Interviewer: The surface this nanobody covers on a bacterial addiction module toxin spans a helix, neighbouring strands and a loop bearing a tryptophan.

The target sequence is: MWEVLESRLCKRQLKRAPKEVVKQYEAWKEVVQASGPRALRLIPGYRDHALKGEWKGARSSYLTKKWRVLYVVEGDRFEVLVLEVNPHDY

The starting binder is: EVQLVESGGGLVQPGGSLRLSCAASGRTSSINAMAWYRQAPGKGRELVAGIRNPRNIKYADSVKGRFTISRDNAKNTLYLQMNSLRPEDTAVYYCAASELSGSGDYIFIEGLIDFWGQGTLVTVSS

Predicted complex (target, then binder):
């Protein structure tokens, strides 16, 4: 079973997030915990993808049109660390 | 929690050297990475150098070849050897520590740093 860990930053961001975003985030966590992070790639609505640049090594999933989860996978330990849950407004 | 205390700052002439130290105390076993940041007057805080382990070190382009970061885990101490100092290196230097795991450079993004020191002033002037 995969474990989802949360950064201090993402915990603060979740406290400010809309209820719908928190609900979608909890569903996202359940997918990771039950099926592992690779299952996120099979769910088209998440648009799960690798990040580049300073975020290299991290991945992103969309929770809503505006909100995303930025995370990293530590496969050797069966852990996913959530770095941010933030709005993706340009 | 973790406490970070910097030392070694001061006034130095251009071309000179300084060695900064940062003593970590408290729950230091939870620290996975450490870094030096600096903030010049009127500017934002920027990464100078970060270290996870001797094989995973990052330097800002402006300090490569002049500064060396190192970490003594037995003493829970972070160092920054600063050589060939220039006036533009004048800043308050901050020790930083992260509990985040993983291998990517994202751990040195300022918003993801968990603990900060109070800072030590480095002034490079004739």
């Amino acid at each position: 079973m995969w474990e989802v860990l949360e950064s201090r930053l993402c915990k603060r961001q979740l406290k400010r997030a809309p209820k719908e975003v928190v609900k979608q985030y909890e569903a996202w966590k359940e997918v990771v915990q039950a099926s592992g992070p690779r299952a996120l790639r099979l769910i088209p609505g998440y648009r799960d993808h690798a990040l580049k640049g300073e975020w290299k090594g991290a991945r992103s999933s969309y929770l809503t049109k505006k909100w995303r989860v930025l995370y990293v996978v530590e496969g050797d330990r069966f852990e996913v660390l959530v770095l941010e849950v933030n709005p993706h407004d340009y | 929690e973790v406490q970070l205390v910097e030392s070694g700052g001061g006034l130095v002439q251009p071309g000179g050297s300084l060695r900064l130290s940062c003593a970590a105390s408290g729950r230091t076993s939870s620290i996975n990475a450490m870094a030096w940041y600096r903030q010049a007057p009127g500017k934002g805080r920027e990464l100078v150098a970060g270290i996870r382990n001797p094989r995973n070190i990052k330097y800002a382009d402006s300090v490569k070849g002049r500064f060396t970061i190192s970490r003594d885990n037995a003493k829970n101490t972070l160092y920054l050897q600063m050589n060939s100092l220039r006036p533009e290196d004048t800043a308050v230097y901050y020790c930083a520590a992260s509990e985040l795991s993983g291998s990517g450079d994202y751990i040195f993004i300022e918003g993801l740093i968990d603990f900060w020191g109070q800072g030590t002033l480095v002034t490079v002037s004739s």

With each chain numbered sequentially, how do they meet?

Designer: Through the binder's CDR3 loop. Its L100, Y106, I109 and L112 cover a largely hydrophobic patch that includes target L9, W55, V72, L81 and L83, while its E99, D114 and F115 gather around target R8. All structures and binding outcomes here are computed predictions, not measurements.

Interviewer: What does L112D do to the binder?

Designer: Predicted affinity falls. The leucine rests against target L9, W55 and L83, where a charge is probably costly to bury. The variant cannot be placed reliably, so its contacts are unknown.

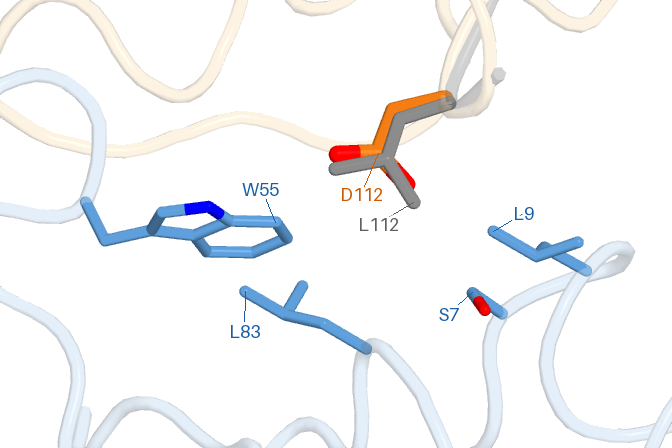
L112D laid onto the earlier pose near target S7, L9, W55 and L83, with the old side chain gray, the new orange and target residues blue. Only one of the repeated predictions is pictured each time, with dashes for its possible hydrogen bonds; the discussion ignores those that don't recur across predictions.

Interviewer: And G111K?

Designer: Predicted affinity rises sharply, and this becomes the baseline. Glycine only grazes target L9 and R12. Lysine lies against L9, W55 and E84 and forms a salt bridge with E84, so both its hydrocarbon stem and its charged tip appear useful.

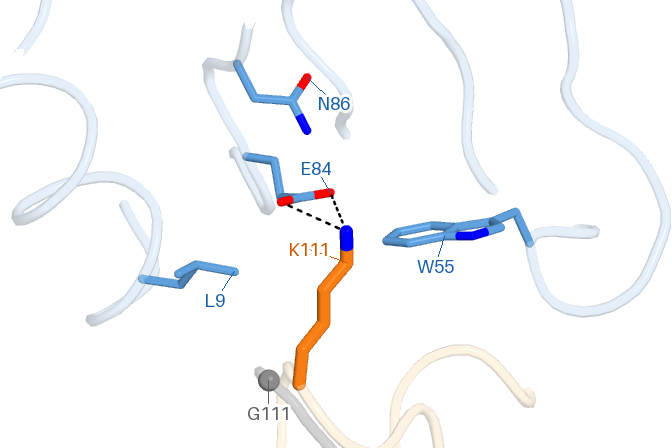
G111K with target L9, W55, E84 and N86.

Interviewer: What about L112I on that baseline?

Designer: It is predicted to bind more weakly. Isoleucine loses target W55 and only brushes L9 and L83. It is similarly hydrophobic but branches nearer the backbone, suggesting that shape matters here.

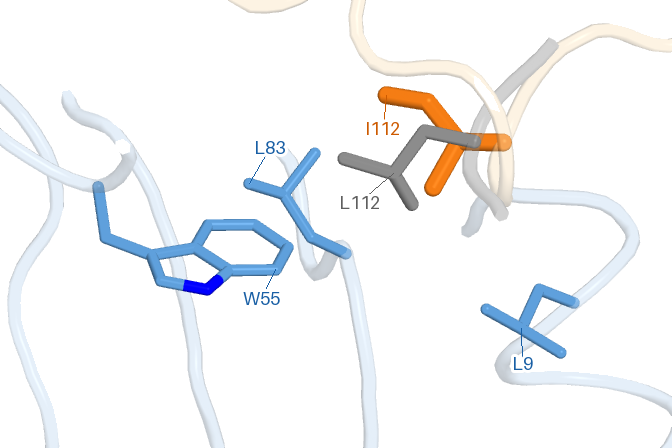
L112I with target L9, W55 and L83.

Interviewer: How does I109E fare?

Designer: The predicted effect is strongly negative. Isoleucine sits against target E54 and W55, and the variant has no dependable pose. Glutamate plausibly sacrifices that packing while repelling E54.

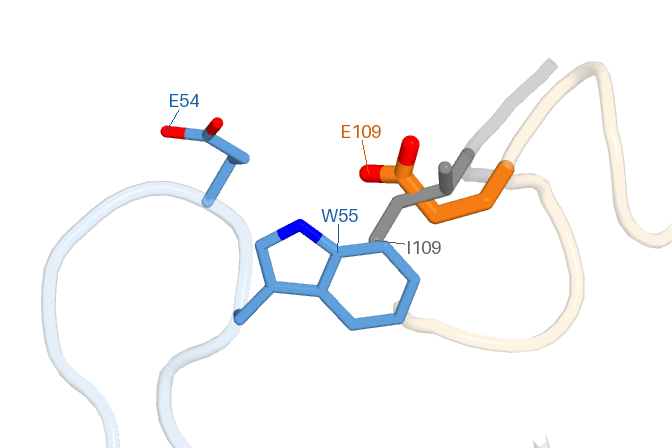
I109E beside target E54 and W55.

Interviewer: What happens with Y106A?

Designer: Predicted affinity falls steeply. Tyrosine covers target V72 and L83 and hydrogen-bonds to E74, whereas alanine offers just a backbone hydrogen bond to E74. The binder shifts: its I109 trades target E54 for V72, its L100 leaves L83, and its K111 leaves L9. The ring may help seat the whole loop.

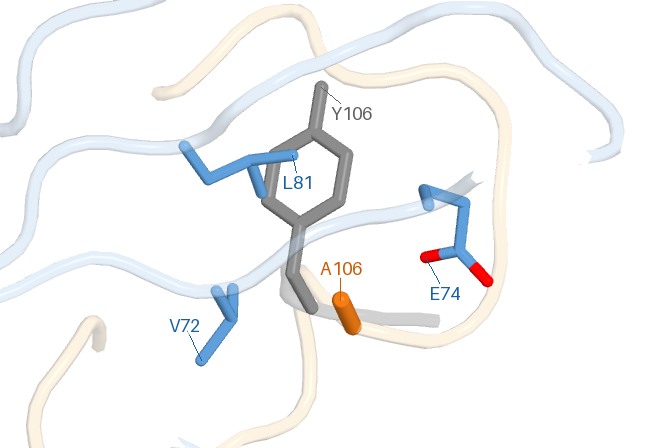
Y106A near target V72, E74 and L81, with the old binder laid onto the new pose.

Interviewer: And I109P?

Designer: Binding is predicted to be much weaker. Isoleucine's fit against target E54 and W55 gives way to no trustworthy arrangement. Proline restricts the backbone and may distort CDR3.

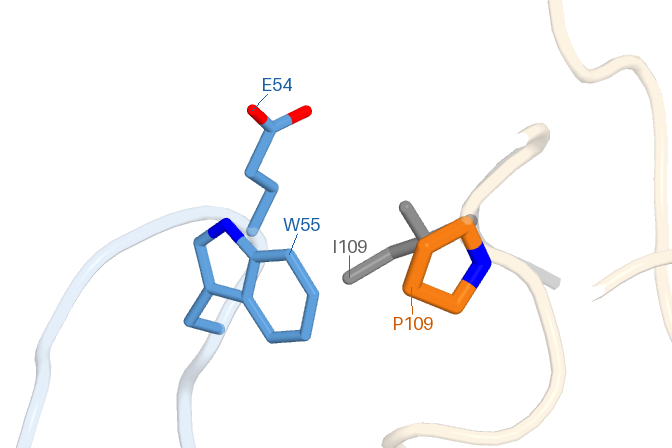
I109P beside target E54 and W55.

Interviewer: What about I109Y?

Designer: Predicted affinity falls. Tyrosine keeps both target contacts and adds a hydrogen bond to the E54 backbone, but binder L112 loses target L83. The larger ring may disturb nearby packing.

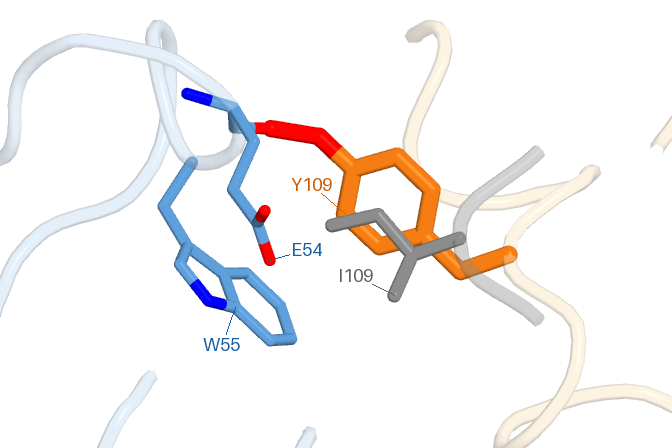
I109Y beside target E54 and W55.

Interviewer: How does E99D compare?

Designer: It is predicted to bind more tightly, and joins G111K in the baseline. Either acid forms a salt bridge with target R8, but binder D114 now gains one with target R12. The shorter side chain perhaps lets these charges pair better.

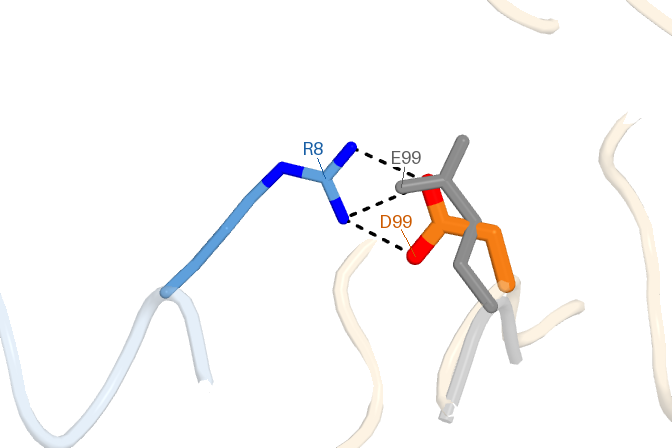
E99D with target R8.

Interviewer: What if K111G restores the glycine?

Designer: Predicted affinity drops a long way. The salt bridge to target E84 and the packing on L9 and W55 give way to glancing contacts with L9 and R12, supporting the lysine's importance.

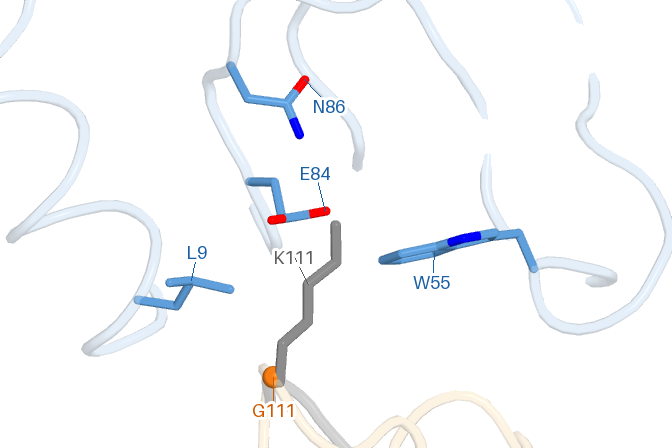
K111G with target L9, W55, E84 and N86.

Interviewer: And D99S?

Designer: The predicted effect is negative. Neutral serine scarcely reaches target R8 and cannot replace that salt bridge. Binder D114 also loses its pairing with target R12, so the acid at 99 seems worth keeping.

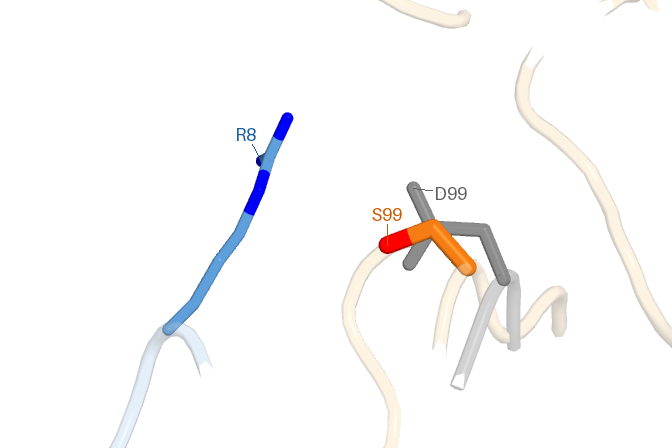
D99S with target R8.

Interviewer: What does K111N give?

Designer: Weaker predicted binding. Asparagine merely skims target L9, giving up W55 and E84. Polarity alone apparently cannot replace lysine's reach and charge.

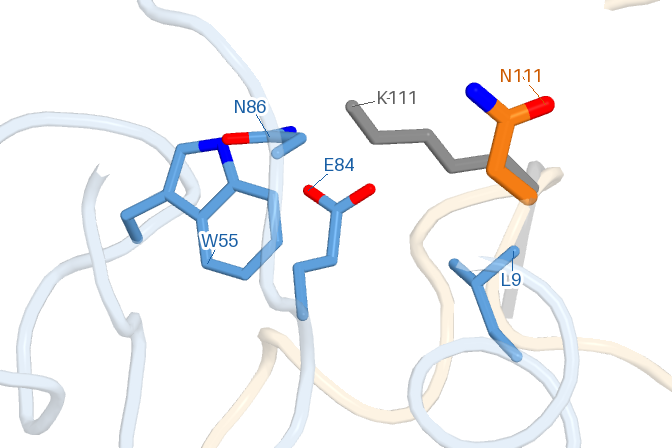
K111N with target L9, W55, E84 and N86.

Interviewer: How about F115E?

Designer: Predicted affinity falls. Phenylalanine has little contact with target R8 in this baseline, and glutamate makes a salt bridge to it, but binder L100 loses target S7. With binder D99 and D114 already nearby, another acid may add little.

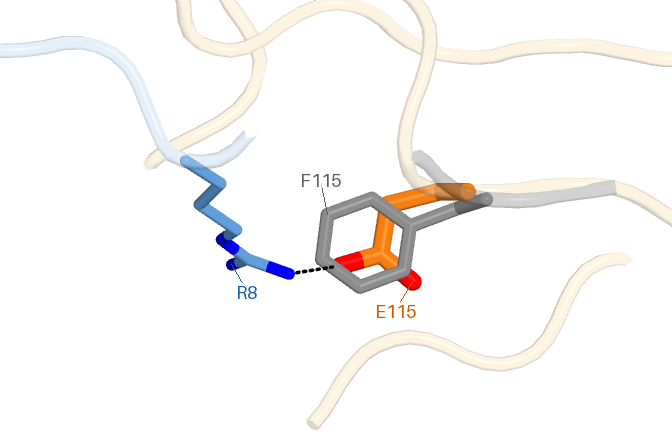
F115E with target R8.

Interviewer: And Y106R?

Designer: It is predicted to bind far more weakly. Tyrosine lies on target V72 and L83, a nonpolar surface that probably accommodates arginine's charge poorly. No reliable pose emerges to check that.

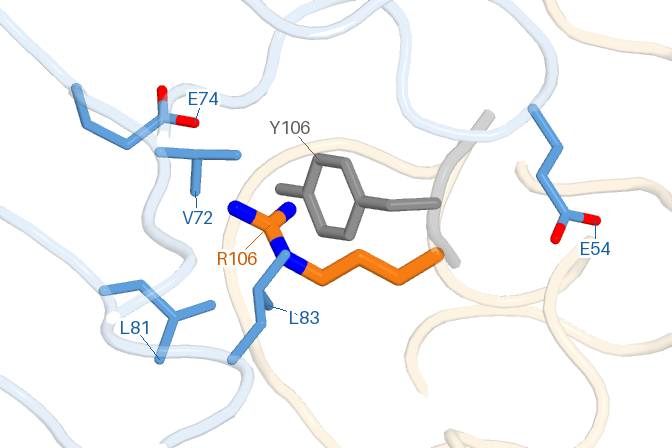
Y106R laid onto the earlier pose near target E54, V72, E74, L81 and L83.

Interviewer: What comes of L100F?

Designer: A large fall in predicted affinity. Both side chains contact target S7, L81 and L83, so the contacts don't explain it. The ring may simply be too bulky.

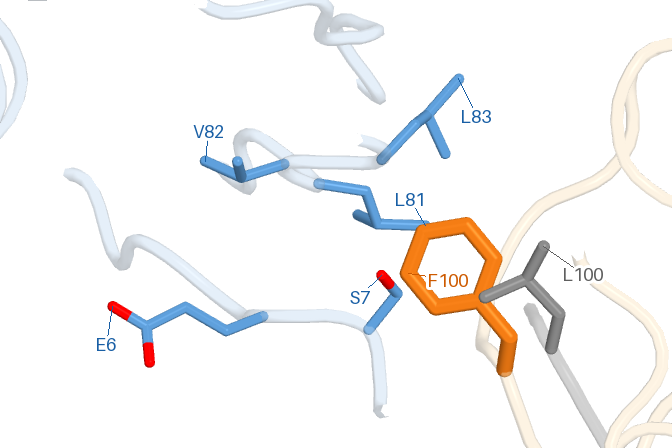
L100F with target S7, L81 and L83.

Interviewer: What about L112Y?

Designer: The predicted effect is negative. Tyrosine retains target L9, W55 and L83 and adds packing and a hydrogen bond with E84, while binder Y106 gains a hydrogen bond to target E74. These gains leave the loss unexplained, though crowding is possible.

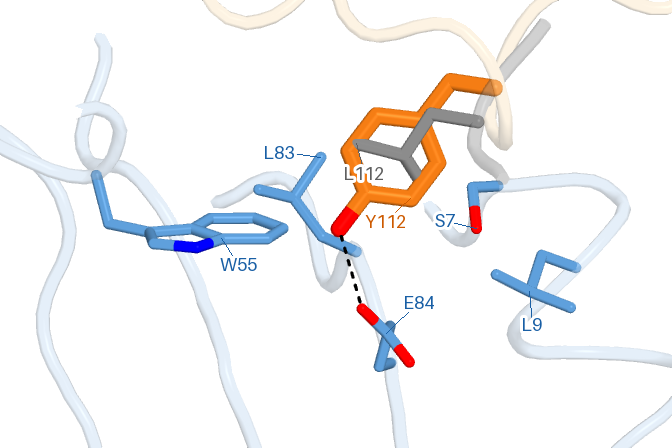
L112Y with target L9, W55, L83 and E84.

Interviewer: How does Y106W fare?

Designer: It is predicted to bind much more tightly, and enters the baseline. Tryptophan keeps target V72 and L83 and also reaches W55. Its broader ring probably covers the hydrophobic patch better, outweighing the lost salt bridge between binder D114 and target R12.

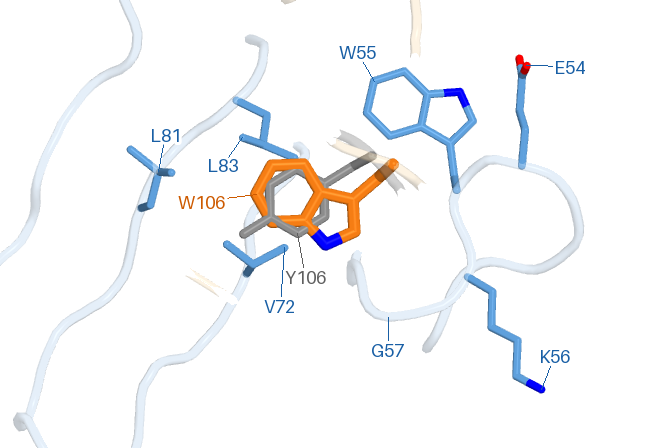
Y106W with target W55, V72, L83 and their neighbours.

Interviewer: And G102N?

Designer: Predicted affinity falls sharply. Glycine hardly meets target E74, whereas asparagine hydrogen-bonds to it and presses against both V72 and E74. Binder D114 also regains its bridge to target R12. The contacts don't account for the fall, but the loop may need glycine's flexibility or small size.

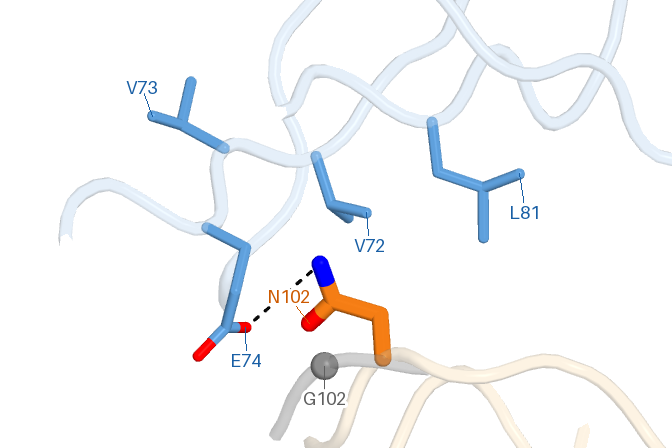
G102N with target V72, V73, E74 and L81.

Interviewer: Which design comes out best overall?

Designer: The one carrying E99D/Y106W/G111K. It has a confidently modelled interface and is predicted to bind far more tightly than the start.

Its sequence is: EVQLVESGGGLVQPGGSLRLSCAASGRTSSINAMAWYRQAPGKGRELVAGIRNPRNIKYADSVKGRFTISRDNAKNTLYLQMNSLRPEDTAVYYCAASDLSGSGDWIFIEKLIDFWGQGTLVTVSS

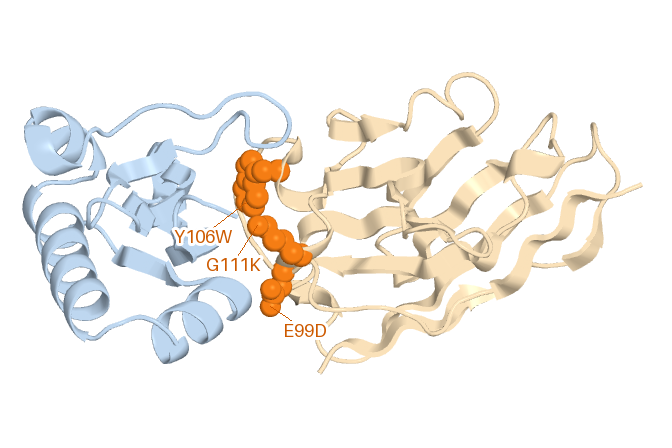
The final complex, with the target pale blue, the binder pale orange and side chains that differ from the start as orange spheres.

Interviewer: So what does this target want from a binder?

Designer: The predictions favor a closely fitted hydrophobic centre flanked by salt bridges. In the binder, that means tryptophan at 106 across target W55, V72 and L83, leucine at 100 against S7 and L81, isoleucine at 109 against E54 and W55, and leucine at 112 against L9, W55 and L83. Around these, they favor a long, positive lysine at 111 for target E84 and a short acid at 99 for target R8, which binder D114 and F115 also contact. Glycine is preferred to asparagine at 102.

They disfavor arginine or alanine at 106, acids at 109, 112 or 115, proline at 109, isoleucine at 112, and aromatic rings at 100, 109 or 112. Removing the charge at 99 or 111 also lowers predicted affinity, and an extra hydrogen bond or salt bridge seems a poor trade if it disturbs the packing.